# Minibinder design against a DjlA N-terminal domain-containing protein

The starting design is a helical minibinder of 90 residues that lies against a co-chaperone DjlA N-terminal domain-containing protein from unclassified Zetaproteobacteria.

Target sequence: MLKRLKDLFGANADDFPADEHDIATAVAALMVEVMLMDGRMDDAEHNMIASLLQRRFGLDDDEIQTLIARATRAADKAHDLFQFTSRIIKAYAIEQRSGIIRELWGVAMADGHVDAYEEQVIRRIAELIGVHHKHFIDAKIQARESRHE

Starting binder sequence: SPLKALADAIAALEQLIAKFKAGEVTMDESVEFLEKAFSHDPMFRSLMRKAIKEFEKSGFDDKTDEGMELMLRLFLNQVQKNYERVKAQQ

In silico complex, binder last:
């Protein structure tokens, strides 16, 4: 049973399989890109990113610190979003990609206000991962409603 | 939602363990269920990898019913721990 489970769940590599590390890094890098538009990230934004990534990837506190640091470096080196969005397209079905857009809206709304530039970055990401305008708007509404609760 | 997915997983795993202990499903059928239900979701993949590491440290034989039951319980425990962590964040 053990070898079959290891094959199915990608546990034959080291502690963190390279392909899943790359997927988690890509999602995290997009969140960082939304937040670093003005060159800084406050504690509320950082805590929102950490919380969303921990829930999405089942990470503990040490794992999330490593992921955010790696994602920040990846975002700093990137010239465009394609390296991150291409990983998401490969890893997620279209209905799952709307959830990522909702999370990006949640990150942008962490300080209570979304500026127009953050919205344009999220829109570009949605276009690149094939999330249609209706789902992009629905994701914004859902993220806003969750915040008021 | 992550919390609903975790709650549904807890219920499904409790049922699978009960069926396995009753002899209603085999080891192979249990692995097939785990594949279909969890192997494509990054959250559950991470939780399963943690459970596999715990199983490897246990010294249990992976070819026995006792080994399979332990594996299922370790995975259930990882899912339950993540449920409580996510719940506390809301």
């Amino acid at each position: 049973m053990l070898k079959r489970l290891k094959d199915l769940f990608g546990a034959n590599a080291d502690d963190f399989p390279a392909d899943e590390h790359d997927i988690a890094t890509a999602v995290a890098a997009l969140m960082v890109e939304v937040m670093l538009m003005d060159g800084r990230m406050d504690d509320a934004e950082h805590n929102m990113i950490a919380s969303l990534l921990q829930r999405r990837f089942g990470l503990d506190d040490d794992e999330i610190q490593t992921l955010i640091a790696r994602a920040t470096r990846a975002a700093d080196k990137a010239h465009d979003l394609f390296q991150f969005t291409s990983r998401i397209i490969k890893a997620y079905a279209i209905e799952q990609r709307s959830g990522i857009i909702r999370e990006l809206w949640g990150v942008a709304m962490a300080d209570g206000h979304v500026d127009a530039y953050e919205e344009q970055v999220i829109r570009r990401i949605a276009e690149l991962i094939g999330v249609h305008h209706k789902h992009f708007i629905d994701a914004k509404i859902q993220a806003r409603e969750s915040r008021h609760e | 939602s992550p919390l609903k997915a975790l709650a549904d997983a807890i219920a499904a795993l409790e049922q699978l363990i009960a069926k396995f202990k009753a002899g209603e499903v085999t080891m192979d059928e249990s692995v097939e269920f785990l594949e279909k239900a969890f192997s494509h979701d990054p959250m559950f993949r991470s939780l399963m990898r943690k459970a596999i590491k715990e199983f490897e440290k246990s010294g249990f034989d992976d070819k026995t019913d006792e080994g399979m039951e332990l594996m299922l319980r370790l995975f259930l425990n990882q899912v339950q721990k993540n449920y409580e962590r996510v719940k506390a964040q809301q």

Binder helices 2, 3 and 4 gather around the target's N-terminal helix, covering its hydrophobic M1, L2, L5, L8 and F9. From helix 3, binder R45 and R49 hydrogen bond to the backbone at the end of that helix and form salt bridges with target E20. Helices 3 and 4 also reach a second patch, target S51 to E63, which offers polar side chains and an exposed loop backbone. All structures and outcomes here, whether gains, losses or ties, are computed estimates and not measurements.

## Step 1: M43Q/M48W/R49M

M43Q/M48W/R49M is predicted to bind more weakly than the starting design, which remains the current lead. In the lead's helix 3, M43 contacts target R56, M48 rests on target F9, and R49 links the target's F9 backbone to its E20. Methionine cannot supply those polar bonds, and tryptophan may crowd F9, but the mutant has no reliable pose in which to check either idea.

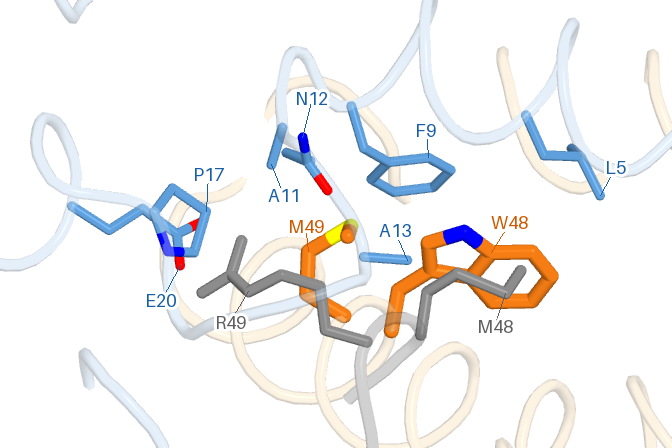
R49M and M48W near target F9, A11, P17 and E20, with old side chains in gray, new ones in orange and target residues in blue. Here and below, any dashes link polar atoms that lie close in one sampled model; the discussion ignores those that don't recur across predictions.

## Step 2: P2A/S39T

Predicted affinity is essentially unchanged by P2A/S39T, and the pair is not kept. Alanine in helix 1 gives up the proline's contact with target R55, while the loop threonine, one methyl larger than serine, reaches target L8 as well as F9. Binder R45 also loses its salt bridge to target E20, so gains and losses may cancel.

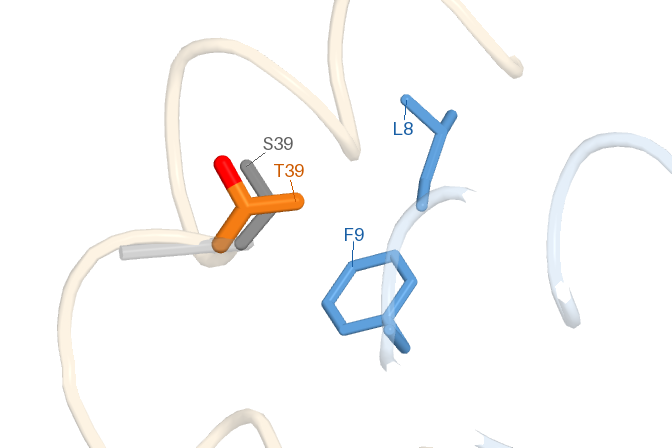
S39T beside target L8 and F9, with the old binder laid onto the new pose.

## Step 3: R45K/D62P

R45K/D62P is level with the current lead by the score and is set aside. Lysine still lies against target F9, but drops the arginine's backbone hydrogen bonds and pairs with target D19 instead of E20. The loop proline stays against target M1 and L2 without the aspartate's hydrogen bonds. Other contacts shift, and a new salt bridge from binder E35 to target R4 may help compensate.

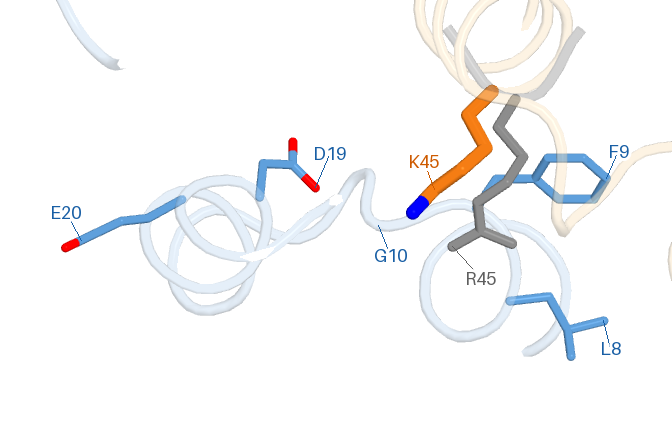
R45K with target L8, F9, D19 and E20.

## Step 4: P2D/F55W

P2D/F55W is expected to leave affinity about the same, so the lead stands. Aspartate turns the contact with target R55 into a salt bridge, and tryptophan in helix 3 covers target M1 and L2 as phenylalanine does. Binder V31 and I52 lose touch with M1 and L2 respectively, suggesting that packing is redistributed more than increased.

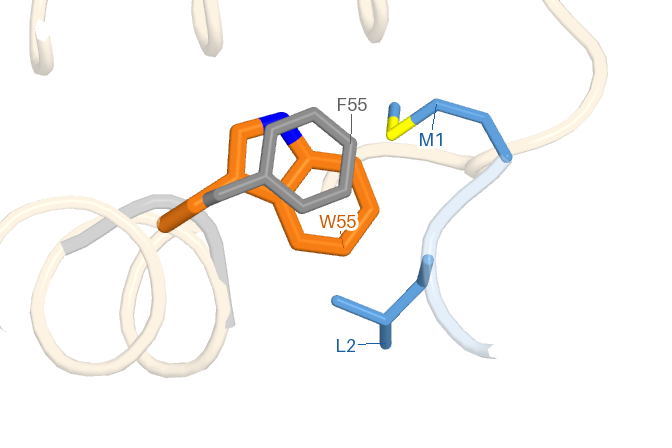
F55W against target M1 and L2.

## Step 5: S39W/R45W/I52Q

S39W/R45W/I52Q is inferior by the score and is discarded. In the lead, S39 and R45 flank target F9, and I52 sits against target L2, L5 and K6. The mutant cannot be placed with confidence, so its contacts are unknown. Crowding near F9, removal of the arginine's charge and a polar amide on a hydrophobic face are all plausible costs.

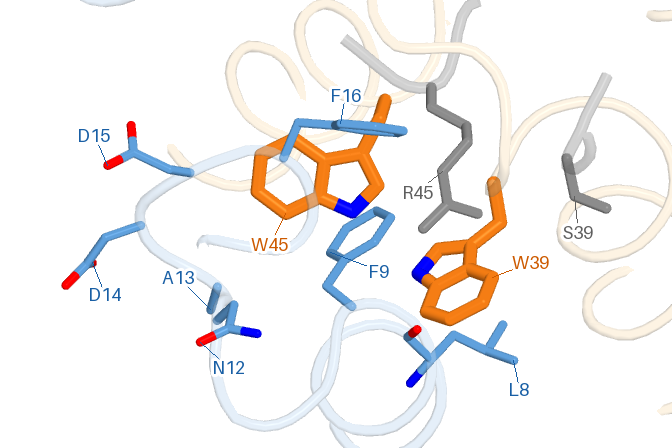
R45W and S39W near target L8, F9 and N12 to F16.

## Step 6: S46H/N82Q

S46H/N82Q is predicted to bind far more tightly and becomes the current lead. In helix 3, serine hydrogen bonds to the backbone of target F57 and G58, whereas histidine lies against target F16, L59 and E63 and hydrogen bonds to E63. In helix 4, asparagine only grazes target G58, while the longer glutamine bonds to the backbone of target Q54.

Binder K50 also gains a salt bridge to target D60, and binder Q89 a hydrogen bond to target R55. Longer polar side chains appear to engage this patch more fully, though neither mutation can be credited alone.

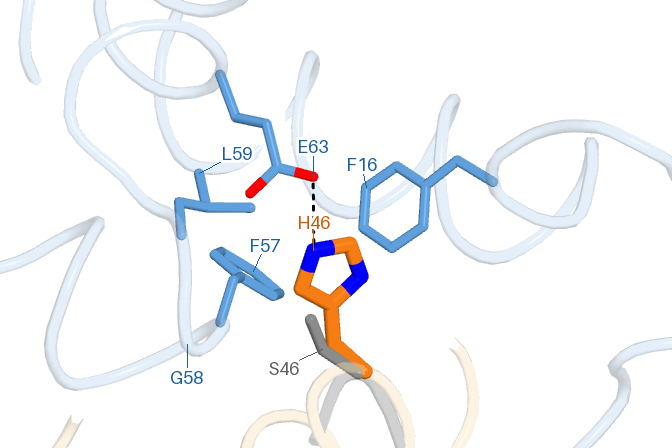
S46H among target F16, F57, G58, L59 and E63.

## Step 7: S39F/M68W

Adding S39F/M68W makes no real difference to predicted affinity, and neither is carried forward. Phenylalanine extends the loop's contact from target F9 to L8, and tryptophan in helix 4 reaches target L5 as well as M1. Binder R45, however, loses its hydrogen bonds to the target backbone, which may offset the added hydrophobic cover.

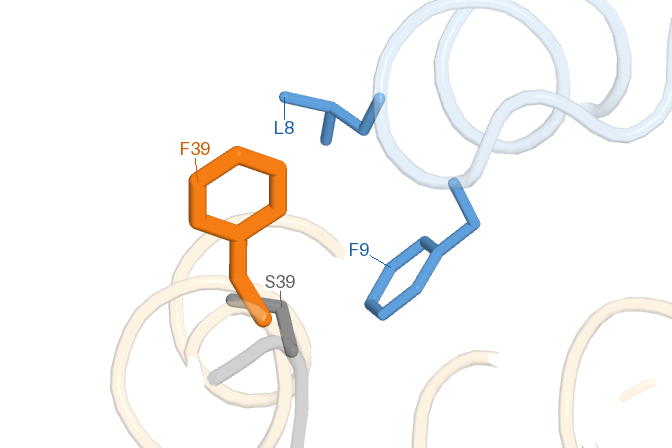
S39F beside target L8 and F9.

## Step 8: K50R/Q89T

K50R/Q89T is expected to reduce affinity, leaving the lead as it is. Arginine in helix 3 preserves the salt bridges to target D60 and E63 and adds a bond to the target G58 backbone. Threonine in helix 4 hardly reaches target S51, Q54 and R55, and the glutamine's hydrogen bonds to Q54 and R55 disappear. That shortening seems the likelier cost.

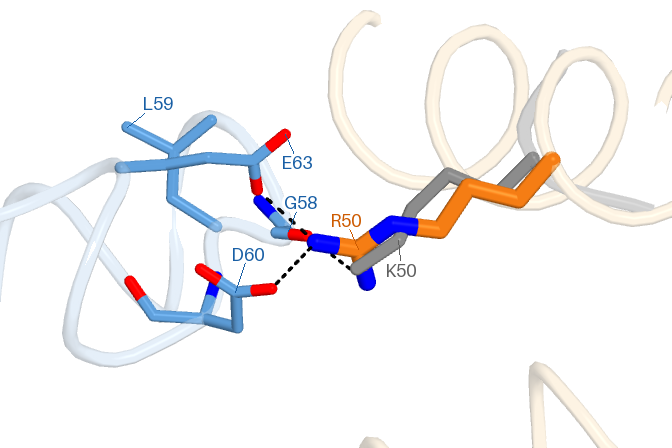
K50R with target G58, L59, D60 and E63.

## Step 9: S39T/M43R/Q89N

By the score, S39T/M43R/Q89N is far inferior, and it is dropped. Threonine again adds contact with target L8. Binder position 43 moves from target F57 to R56, bringing like charges together, and asparagine at 89 fails to keep the glutamine's hydrogen bonds. Binder R45 also loses its bonds to target F9 and E20, so several causes are possible.

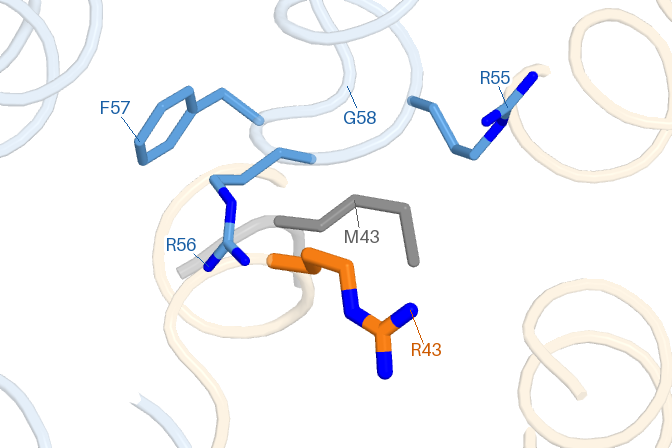
M43R near target R55, R56, F57 and G58.

## Step 10: R45H/H46Y

The R45H/H46Y variant is predicted to bind more weakly and is not adopted. Histidine at 45 keeps the backbone bond to target F9, but not the bond to L8 or the salt bridge to E20. Tyrosine at 46 leaves target L59 and E63 for D22, I23, A24 and F57, hydrogen bonding to D22 and the A24 backbone. Its broader footprint apparently does not repay the lost polar interactions.

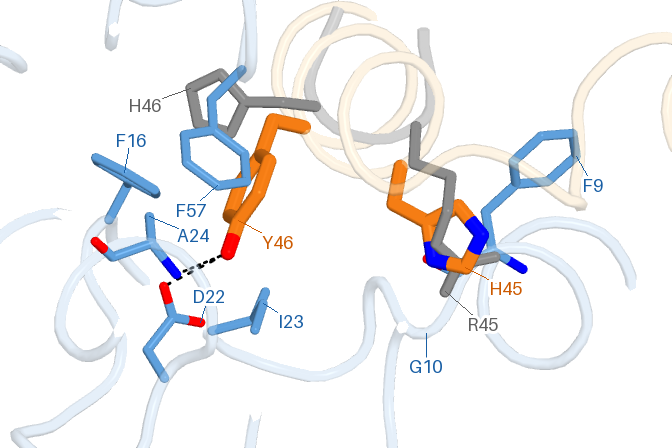
H46Y and R45H with target F9, F16, D22, I23, A24 and F57.

## Step 11: E35Y/I52V/R85Y

E35Y/I52V/R85Y is expected to reduce affinity sharply, and the lead holds. Tyrosine at 35 touches target L8 as glutamate does. Valine at 52 keeps target L2 and K6 but loses L5 and A11, while tyrosine at 85 leaves target D60 for Q54 and R55. Binder R45 and R49 also lose hydrogen bonds to the target backbone. Looser packing and the removal of a positive charge near D60 may both matter.

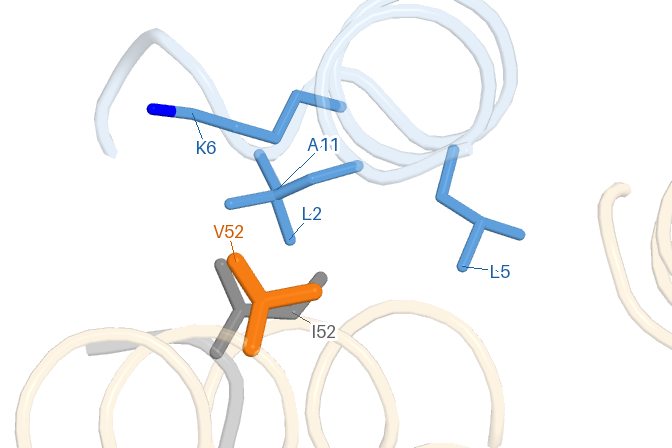
I52V with target L2, L5, K6 and A11.

## Step 12: L47N/M48L/R85Y

With L47N/M48L/R85Y, the design is predicted to bind far more weakly and is rejected. In the lead, L47 touches target G58, M48 meets target F9, and R85 lies against target D60. No dependable pose emerges for the mutant, so contacts cannot explain the result.

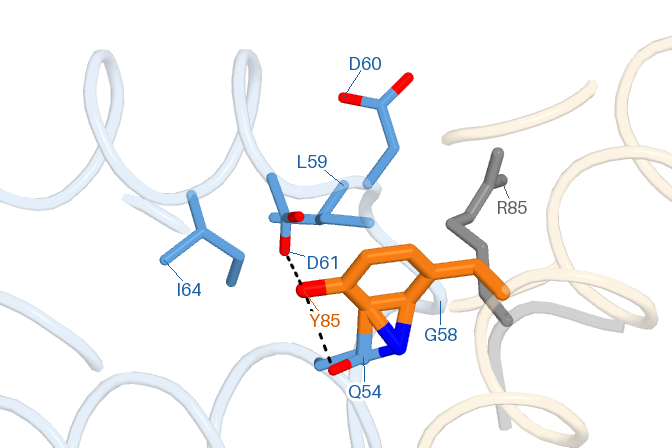
R85Y near target Q54, G58, L59 and D60.

## Step 13: D28E/H46N/Q82L

D28E/H46N/Q82L is far inferior by the score and is not retained. Glutamate in helix 2 only brushes target R4, where aspartate makes a salt bridge. Asparagine at 46 trades the bond to target E63 for the F57 and G58 backbone, much like the original serine. Leucine at 82 touches target Q54 but has no side-chain hydrogen bond to offer. Undoing the bonds gained in step 6 probably contributes.

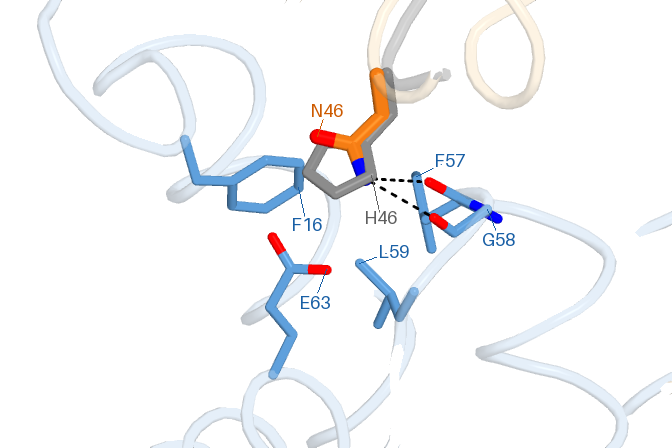
H46N among target F16, F57, G58, L59 and E63.

## Step 14: D28E/R85K

D28E/R85K is expected to reduce affinity greatly, so the lead is unchanged. Both mutations conserve charge, yet glutamate loses the salt bridge to target R4, and lysine only skims target L59 and D60, where arginine rests on D60. A new salt bridge from binder E35 to target R4 does not rescue the design. Length and shape seem to matter at one or both positions.

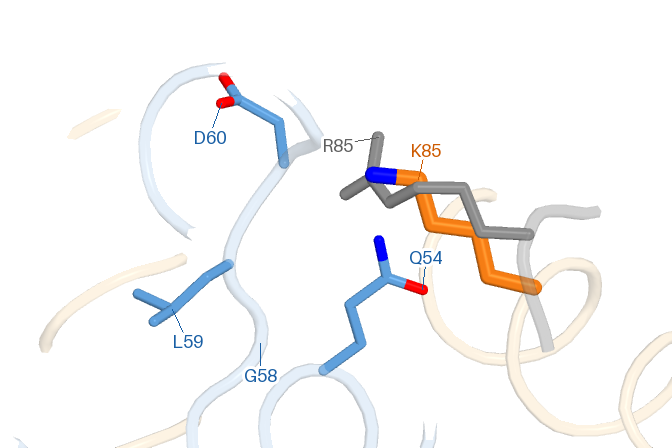
R85K near target Q54, G58, L59 and D60.

## Step 15: V31I/S39T/P42M

V31I/S39T/P42M is expected to enhance affinity greatly and becomes the current lead. Isoleucine in helix 2 brings more bulk to the same target M1, R4 and L5, and threonine adds target L8. Methionine early in helix 3 keeps the proline's contact with target F57 and extends to E20 and I23. Fuller packing with the polar bonds intact is a likely explanation. No mutation is isolated, and S39T also appears in steps 2 and 9 without a gain.

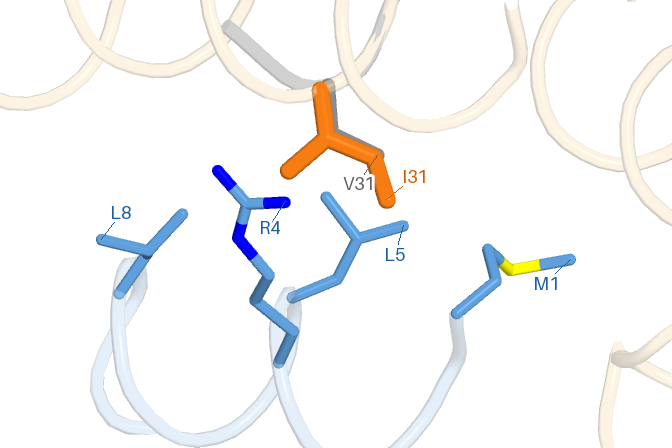
V31I with target M1, R4, L5 and L8.

## Step 16: I31Q/E32N

I31Q/E32N is predicted to bind about as tightly as the current lead, which stays in place. Glutamine keeps target M1 and R4 but loses L5, while asparagine hydrogen bonds to target R4, which the glutamate scarcely reaches. The new bond may balance the lost packing.

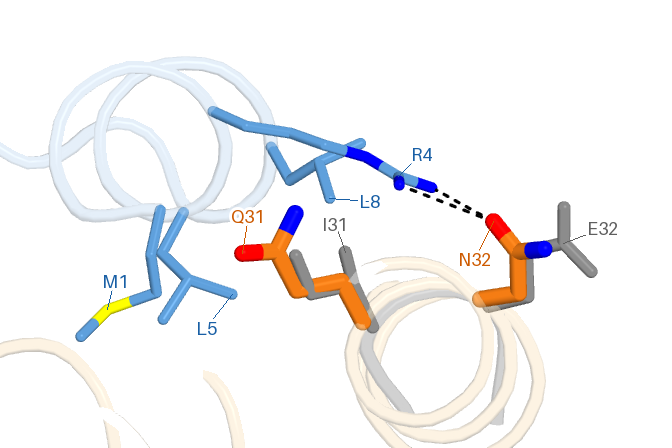
I31Q and E32N with target M1, R4, L5 and L8.

## Final design and target preferences

The best design overall comes from step 15 and carries V31I/S39T/P42M/S46H/N82Q. It is predicted to bind far more tightly than the starting design, with a confidently modelled interface.

Final binder sequence: SPLKALADAIAALEQLIAKFKAGEVTMDESIEFLEKAFTHDMMFRHLMRKAIKEFEKSGFDDKTDEGMELMLRLFLNQVQKQYERVKAQQ

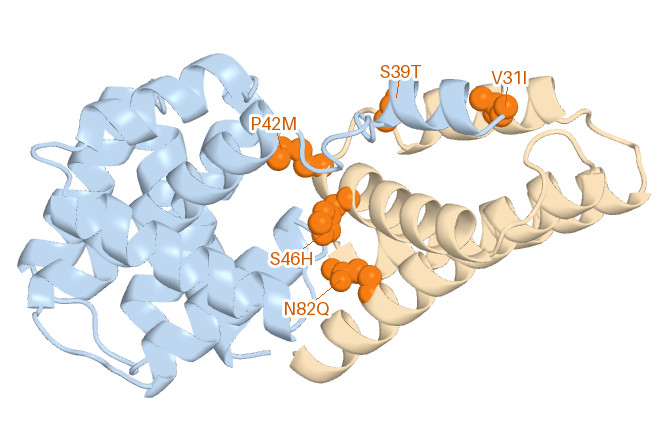
The whole final complex, with the target in pale blue, the binder in pale orange and side chains that differ from the start as orange spheres.

The predictions favor close hydrophobic cover of the target's N-terminal helix, supplied by binder I31, F38, M48, I52, F55 and M71, together with a flexible nonpolar residue at 42 that reaches target I23 and F57. Around this cover, binder D28 pairs with target R4, and binder R45 and R49 hold the helix end and target E20. Lysine at 45 and glutamine at 31 are tolerated in the combinations tried.

At the second patch, the predictions favor polar side chains with enough reach: histidine at binder position 46 for target E63, a positive charge at 50 for target D60 and E63, arginine at 85 beside D60, and glutamines at 82 and 89 for target Q54 and R55.

What to avoid is inferred from combined mutations. Every variant that shortens binder Q89, replaces H46, M48, I52 or R85, or lengthens D28 is predicted to bind more weakly, even where charge is conserved. Larger aromatics at binder positions 39, 55 and 68 bring no predicted gain, so the favored route is modest added bulk that leaves the hydrogen bonds and salt bridges in place.